Client: My target is the Azaphilone pigments biosynthesis cluster protein L N-terminal domain-containing protein from leotiomyceta, possibly just one domain of it.

Target sequence: MAEPVGLASGLLALATFALQSSITLYSTVQSFRDRPKRVRDLIDELEALSGVLGPLTETVSAVHTVDLSALDRPLLRCGHACAEFNQELMKCVSQSGGGLGRPFGGWAKLKYMGDDIDGFRRLLSGYKSTITIALTDANLRVCSATAETI

Starting antibody Fv: VH: EVQLVESGGGLVQPGRSLRLSCTASGFTFSDAFMSWVRQAPGKGLEWVAEIINLGYEDHTEYAESVKGRFTISRDDSKSIVYLQMNSLRTEDTALYYCTRRRFSKRLPSGLYALYMDVWGKGTTVTVSS VL: DIQMTQSPSSVSASVGDRVTITCRASQSISILLNWYQQKPGKAPKLLIYAASYLRSGVPSRFSGSGSGTDFTLTISSLQPEDFASYFCQQSLVPPRTFGGGTKVEME

Folding the sequences together gives this model.
């Protein structure tokens, strides 16, 4: 079990790992020309996820007065999920010879932990929601502390 | 005044082991993402391994050429990164650099870049009969 | 693994010349490409991160461009201290592969 981030280094590393993993997967998926609806929905979710993780890394860097240890597990799991799905996708890329925009017809076969691409997208949506709530709560606590100082 | 100092290199026979150390100073080590990069004589740069402290666990990655033989680890209380090199081969002969990786500030694109901003002078490993 | 193909492998140039080095990734890496300079007998040092952003203290004669798979490093007017080897590196995924390098040497 992970301890709360006491000096911010572990949480910043986790947030950045998750952010880098989500951006990596986003970039990989966007490299394909063949984007059926399930793929376009995943791209949209990854954009949204990156839009939450980016501000989180900035908040963690700037604020040391709010306990965000509840995010340790979600961030770790989110980062691993994105990285592992990207590994599966990269296997398909290697088999197809690589390169930007090449045909990719294996979307229906792509799985993560037994779930199809839509199941994976819903998993990411769950992590995004958890992180969004925690970030919103942290920002409200920072605003309250700042108002009392001013 | 940020410094990385590698040590532990030397001449060894194939099949033997060496442990490299990298002592860091001038920055908060526990925040740092660390890696090893090697350069064979007269050749280019080859990424070897990286380590990220995720709290009570470390995340490690390895080049395929060293996976299963090399182990990267860190002791944050001593500000040291290690590279344990087992089953050494002649193709492992190189100057081994310790590097620190840092994140950029947020870019206009919304991305963050990761790069090796500090390098040590390296320690030489020679694997020959 | 993402292969990074760097060209040319060497270039002979004179002070004042414009030097262009290219780097191609085997698949899209977005803008997650770094450029390093290495002088003989020295450790590499970062010049450019994220394809086009100069590290603080790097002279403005250095510039980088590109996204996706094709990237370029340009030295607009070569100076004596610029004779060195240059390496690109993708930072998207492990292994964080380097290009094969380009040696810029005096004609």
């Amino acid at each position: 079990m992970a301890e709360p981030v006491g000096l911010a280094s572990g949480l910043l590393a986790l947030a950045t790992f998750a952010l880098q993993s989500s951006i990596t997967l986003y970039s990989t998926v966007q490299s394909f020309r063949d984007r059926p609806k399930r793929v376009r929905d995943l791209i949209d979710e990854l954009e949204a996820l990156s839009g939450v993780l980016g501000p989180l890394t900035e908040t963690v860097s700037a604020v040391h007065t709010v306990d965000l240890s509840a995010l340790d597990r979600p961030l770790l799991r989110c980062g691993h999920a994105c990285a592992e799905f990207n590994q599966e996708l990269m296997k398909c890329v290697s088999q197809s010879g690589g390169g930007l925009g090449r045909p990719f017809g294996g979307w229906a076969k792509l799985k993560y932990m037994g779930d199809d691409i839509d199941g994976f997208r819903r998993l990411l949506s769950g992590y995004k929601s958890t992180i969004t709530i925690a970030l919103t709560d942290a920002n409200l606590r920072v605003c309250s502390a700042t108002a009392e100082t001013i | 005044e940020v410094q990385l100092v590698e040590s532990g290199g030397g001449l060894v026979q194939p099949g033997r082991s060496l442990r490299l150390s990298c002592t860091a100073s001038g920055f908060t080590f526990s925040d740092a993402f660390m890696s090893w990069v090697r350069q064979a004589p007269g050749k280019g740069l080859e990424w070897v391994a990286e380590i990220i402290n995720l709290g009570y666990e470390d995340h490690t990655e390895y080049a395929e050429s060293v996976k299963g033989r090399f182990t990267i680890s860190r002791d944050d209380s001593k500000s040291i990164v290690y590279l344990q090199m087992n089953s050494l081969r002649t193709e492992d002969t190189a100057l081994y650099y310790c590097t620190r990786r840092r994140f950029s500030k947020r870019l206009p694109s919304g991305l963050y870049a990761l790069y090796m901003d500090v390098w040590g002078k390296g320690t030489t490993v020679t694997v020959s009969s | 693994d993402i292969q990074m193909t760097q060209s040319p492998s060497s270039v002979s140039a004179s002070v004042g010349d414009r030097v262009t080095i290219t780097c191609r990734a085997s698949q899209s890496i977005s803008i997650l490409l770094n450029w390093y300079q290495q002088k003989p007998g020295k450790a590499p040092k970062l010049l450019i991160y994220a394809a086009s952003y100069l590290r603080s203290g790097v002279p403005s004669r250095f510039s980088g461009s590109g996204s996706g798979t094709d990237f370029t490093l340009t030295i607009s007017s070569l100076q004596p201290e610029d004779f060195a080897s240059y390496f690109c590196q993708q930072s998207l995924v492990p292994p964080r592969t380097f290009g094969g390098g380009t040696k810029v040497e005096m004609e």

How does this design sit?

Consultant: The structures and all effects on binding here come from computation rather than experiment. Numbering runs sequentially along each chain.

The antibody covers a mostly helical surface. In CDR-H1, heavy Asp31 and Phe33 meet target Ser9 and Ala13, respectively. In CDR-H2, heavy Leu54 nestles among target Leu14, Phe17 and Leu76, with heavy His59 also against Phe17. CDR-H3 sets Phe103 on target Thr16, Leu111 on Ile23, Tyr112 on Leu19 and Gly54, and Leu114 on Gln20. Light Ser28 meets target Ser31, while light Leu92 and Val93 rest on target Thr24.

Client: The first candidate combines heavy L54I, at that Leu14, Phe17 and Leu76 patch, with light R96Q, where arginine grazes target Gln20. Would skipping it mean missing a better binder?

Consultant: No, predicted binding declines, so the start remains the working design. No reliable pose emerges, and neither mutation can be blamed individually.

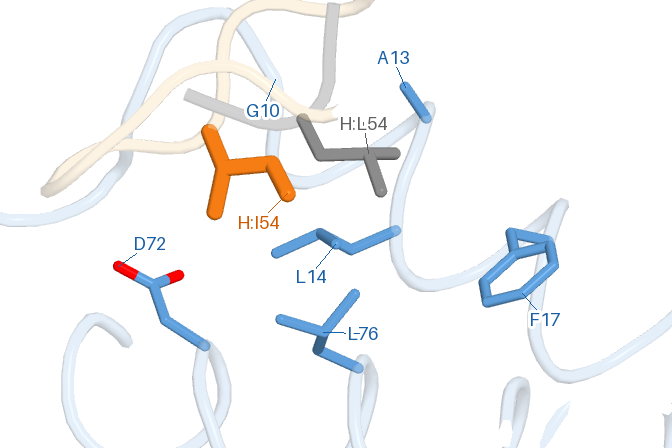
Heavy L54I is shown with the old side chain gray, the new one orange and target residues, including Leu14, Phe17 and Leu76, blue. In every panel, a dashed line is a polar contact in that particular model; a bond that most other predictions lack is treated as absent in the text.

Client: Light Leu92 lies against target Thr24 and makes a backbone hydrogen bond to it. Is the effect of L92F on affinity positive, negative or null?

Consultant: Negative, as predicted here. The new contacts are uncertain, but a bulky ring may fit poorly where the loop approaches the helix so closely.

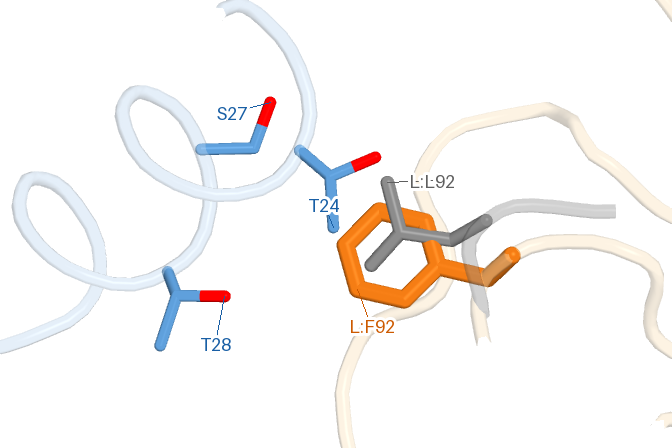
Light L92F appears with target Thr24, Ser27 and Thr28.

Client: Light Ser91 just brushes target Gln20. Does S91G improve binding, or is it a liability?

Consultant: It's a predicted liability. Glycine keeps no consistent target contact, and the pose shifts. Its flexible backbone may loosen CDR-L3.

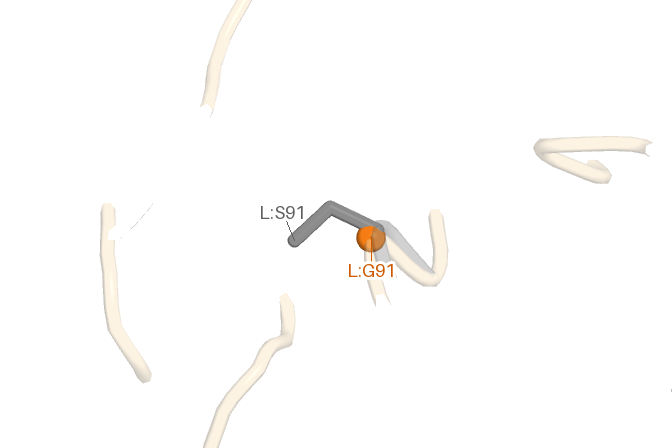
Light S91G is shown with the old binder laid onto the new pose.

Client: Heavy Ser30 skims Ser9 in a target loop. Is S30L an upgrade over the working design?

Consultant: No, it's a sideways move in computed binding, so serine stays. Leucine only grazes target Gly10 and Ala13, probably burying too little surface to help.

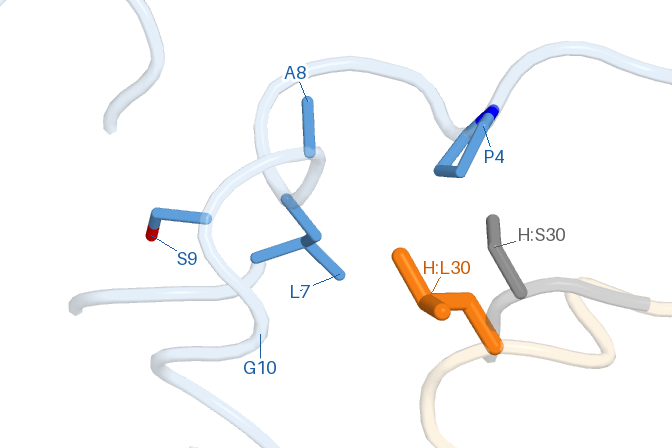
Heavy S30L appears near target Ala8, Ser9 and Gly10.

Client: Heavy Tyr56 has no persistent target contact. Is binding lower or higher after Y56H?

Consultant: Neither; the prediction is essentially the same, and tyrosine stays. Histidine finds no steady partner either, which may explain why exchanging the rings matters little.

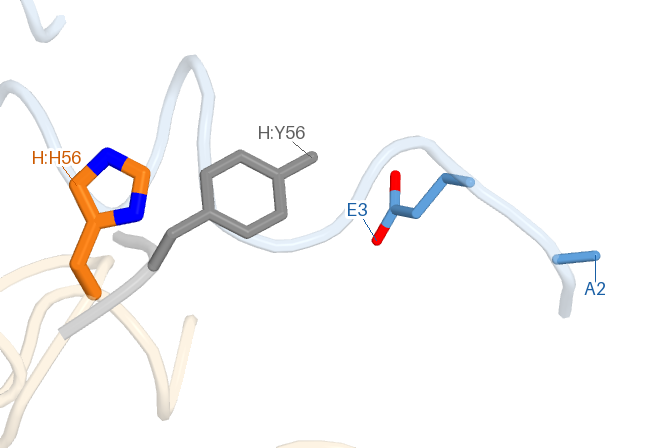
Heavy Y56H is drawn with target Ala2 and Glu3.

Client: Heavy Leu111 leans on target Ile23. Does the antibody attach better after L111V?

Consultant: No, it is predicted to attach less well. There is no dependable pose to inspect, though the shorter valine may struggle to reach that hydrophobic partner.

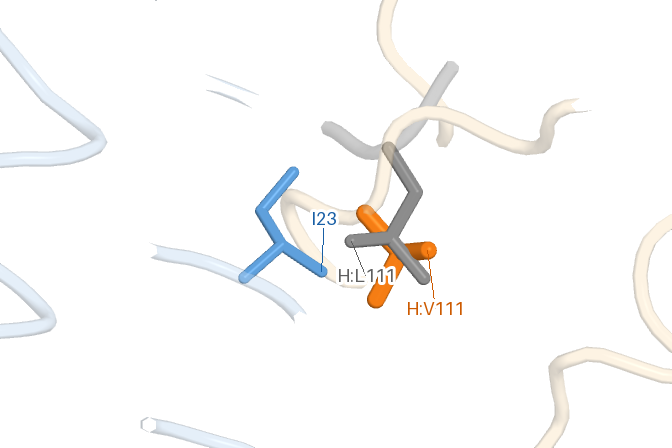
Heavy L111V is shown beside target Ile23.

Client: Next come heavy L54G and light S28G together. The leucine contacts target Leu14, Phe17 and Leu76, and the serine contacts target Ser31. Would skipping this pair cost me a better binder?

Consultant: No, computed binding falls sharply, and the pose is uncertain. Removing leucine plausibly leaves the hydrophobic patch uncovered, but either glycine could also loosen its loop, so their effects can't be separated.

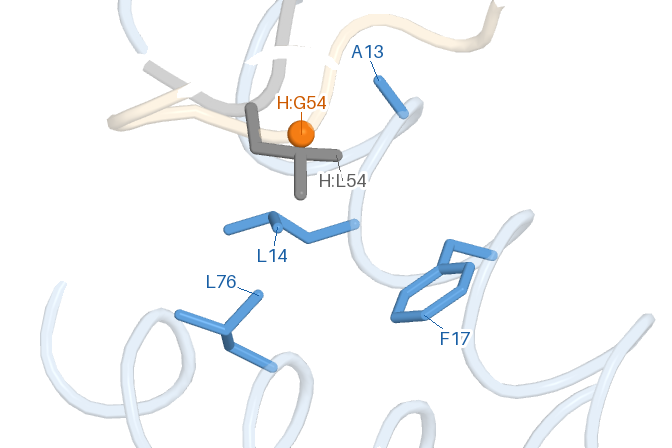
Heavy L54G appears with target Ala13, Leu14, Phe17 and Leu76.

Client: Heavy Ile52 lightly touches target Ala13, and heavy Phe103 rests on target Thr16. Is the effect of I52L plus F103R positive, negative or null?

Consultant: Strongly negative in the prediction, with no trustworthy pose. Burying arginine's charge against the helix could be costly, although the altered branching at heavy position 52 may also contribute.

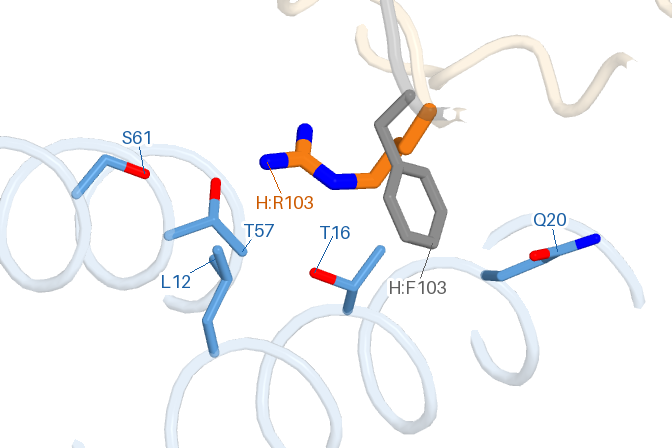
Heavy F103R is laid onto the earlier design's pose near target Leu12, Thr16 and Gln20.

Client: Light Ser30 and Arg96 make glancing contact with target Ser27 and Gln20, respectively. Does S30K with R96K improve binding, or is it a liability?

Consultant: Neither; it's predicted to be neutral and isn't carried forward. The antibody adopts a different pose, where light Lys30 brushes target Ile23 and light Lys96 has no stable contact. Neither lysine appears to gain a polar partner on the target.

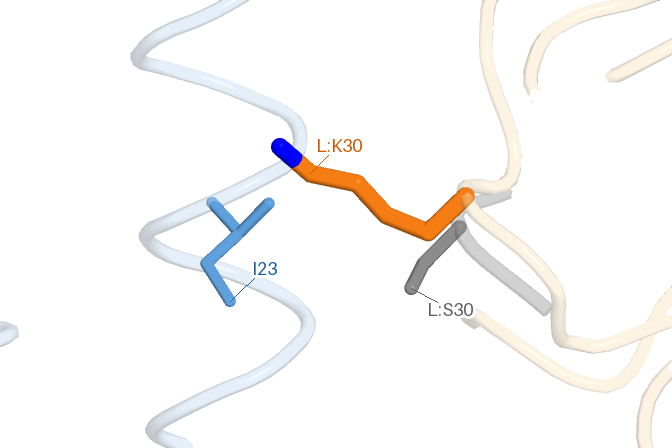
Light S30K appears near target Ile23, with the old binder laid onto the new pose.

Client: Light R96Y replaces that same arginine at the edge of target Gln20. Is it an upgrade?

Consultant: Yes, it's a predicted upgrade and becomes the working design. Tyrosine hydrogen-bonds to target Gln20, and elsewhere heavy Phe33 gains packing against target Phe17. The rigid ring probably presents its hydroxyl to the glutamine amide more steadily than flexible arginine presents its own polar tip.

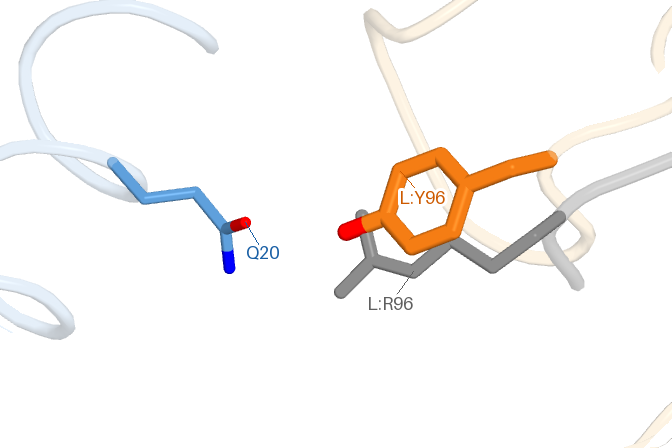
Light R96Y is drawn with target Gln20.

Client: In that design, heavy Ser30 skims target Ser9, Gly10 and Ala13, while heavy Asn53 skims the latter two. Is binding lower or higher after S30R with N53R?

Consultant: Higher, by the prediction, so both join the working design. Heavy Arg30 packs against target Ser9, whereas heavy Arg53 only grazes target Ala13. Heavy Tyr112 also gains a hydrogen bond to target Glu58. Longer side chains may help seat the antibody against the target loop, but neither mutation can take the credit alone.

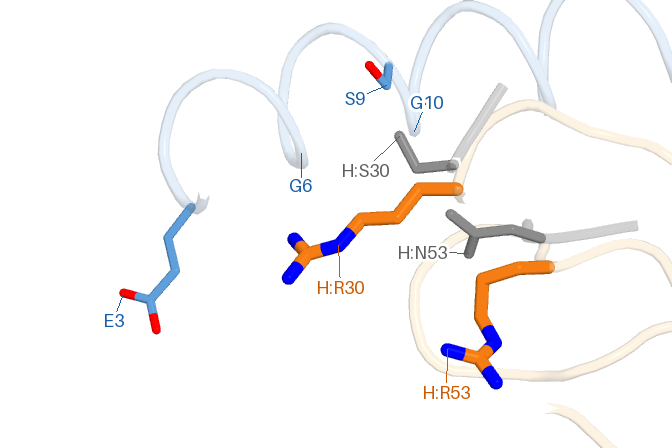
Heavy S30R and N53R appear with target Glu3, Gly6, Ser9 and Gly10.

Client: Light Tyr96 now touches target Gln20 only faintly. Does the antibody attach better after Y96Q?

Consultant: No, modelled attachment is weaker, so tyrosine stays. Glutamine makes no lasting target contact. It can form hydrogen bonds, but may lack the reach and rigidity useful here.

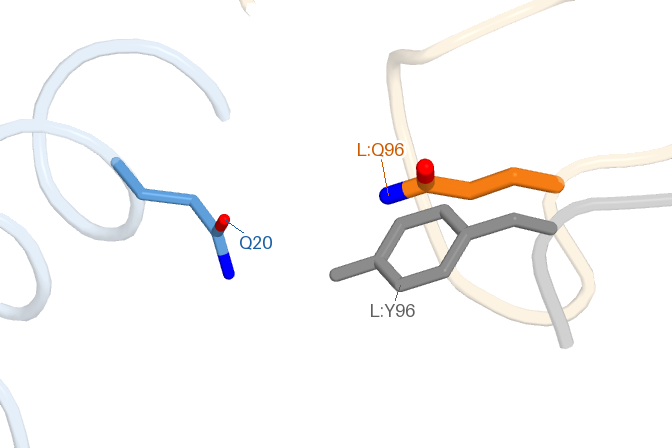
Light Y96Q is shown beside target Gln20.

Client: Light Ser28 now just reaches target Ser31. If I leave S28V off the panel, do I miss a better binder?

Consultant: No, it is expected to bind about the same, and serine stays. Valine sits more snugly against target Ser31, but covering a small polar side chain probably offers little reward.

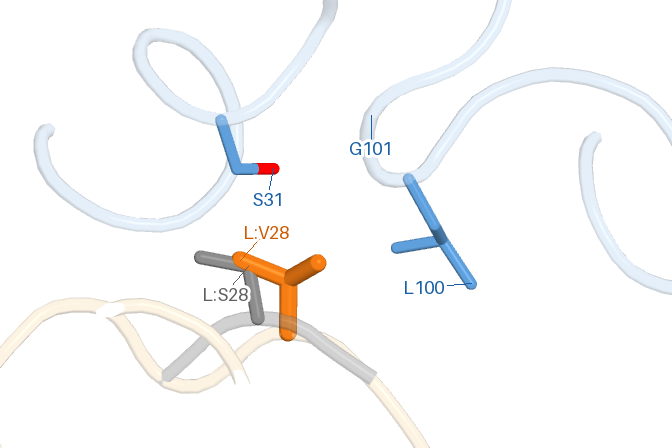
Light S28V appears with target Ser31, Leu100 and Gly101.

Client: Heavy Leu54 still sits among target Leu14, Phe17 and Leu76. Is the effect of L54Y positive, negative or null?

Consultant: Strongly negative for predicted affinity, so leucine stays. Tyrosine contacts the same residues, but heavy Asp31 loses a hydrogen bond to the backbone of target Gly10, heavy Glu57 loses one to target His80, and heavy Phe33 no longer packs against target Phe17. The larger ring may prop the surrounding loops away from the target.

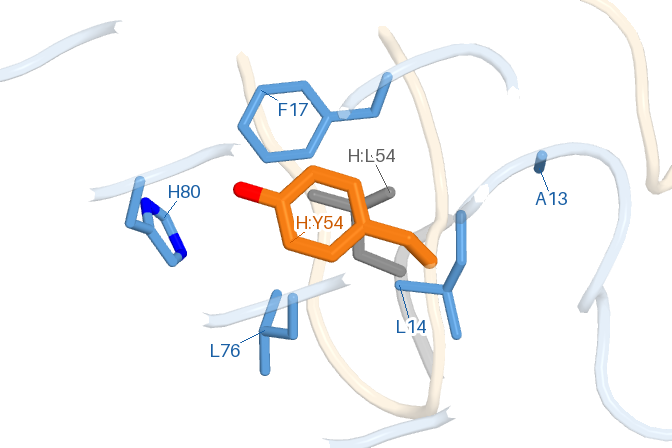
Heavy L54Y is drawn near target Leu14, Phe17, Leu76 and His80.

Client: Heavy Phe103 now lies across target Thr16, Leu19 and Gln20. Does F103V improve binding, or is it a liability?

Consultant: It improves predicted binding and is kept. Valine retains only the packing against target Thr16, so the contacts alone don't explain the gain. A compact side chain may let CDR-H3 settle more comfortably against the helix.

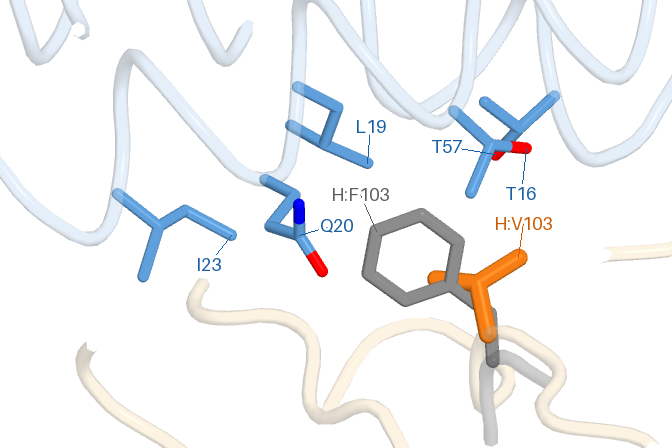
Heavy F103V appears near target Thr16, Leu19 and Gln20.

Client: Which candidate ranks best overall?

Consultant: The one carrying heavy S30R, N53R and F103V with light R96Y. Its predicted binding is far better than the start's, and its interface is modelled with confidence.

Final sequence: VH: EVQLVESGGGLVQPGRSLRLSCTASGFTFRDAFMSWVRQAPGKGLEWVAEIIRLGYEDHTEYAESVKGRFTISRDDSKSIVYLQMNSLRTEDTALYYCTRRRVSKRLPSGLYALYMDVWGKGTTVTVSS VL: DIQMTQSPSSVSASVGDRVTITCRASQSISILLNWYQQKPGKAPKLLIYAASYLRSGVPSRFSGSGSGTDFTLTISSLQPEDFASYFCQQSLVPPYTFGGGTKVEME

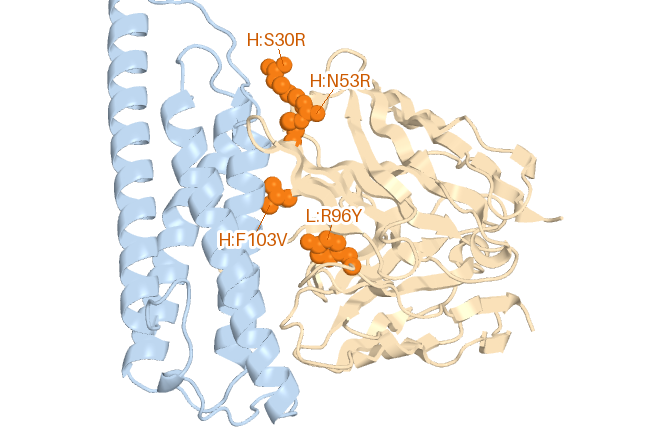
The whole final complex shows the target in pale blue and the binder in pale orange, with side chains that differ from the start as orange spheres.

Client: What does this target want from a binder?

Consultant: The predictions favor well-sized hydrophobic side chains along its helices. Heavy Leu54 suits target Leu14, Phe17 and Leu76, with heavy Phe33 and His59 also covering Phe17. Compact valine is preferred at heavy 103, against target Thr16, yet leucine beats valine at heavy 111, which ends up on target Tyr26. Light Leu92 suits target Thr24, combining packing with a backbone hydrogen bond.

They also favor well-placed polar partners: light Tyr96 and heavy Arg101 for target Gln20, heavy Glu57 for target His80, and heavy Tyr112 for target Glu58. Of these, only light 96 is compared with alternatives. The arginines at heavy 30 and 53 are supported only as a pair.

The predictions argue against tyrosine at heavy 54, phenylalanine at light 92, glycine at light 91 and glutamine at light 96. Glycine at heavy 54 and arginine at heavy 103 are suspect, though each comes with another mutation. Overall, they favor a side chain that fits alongside its neighbours over one that simply touches more of the target.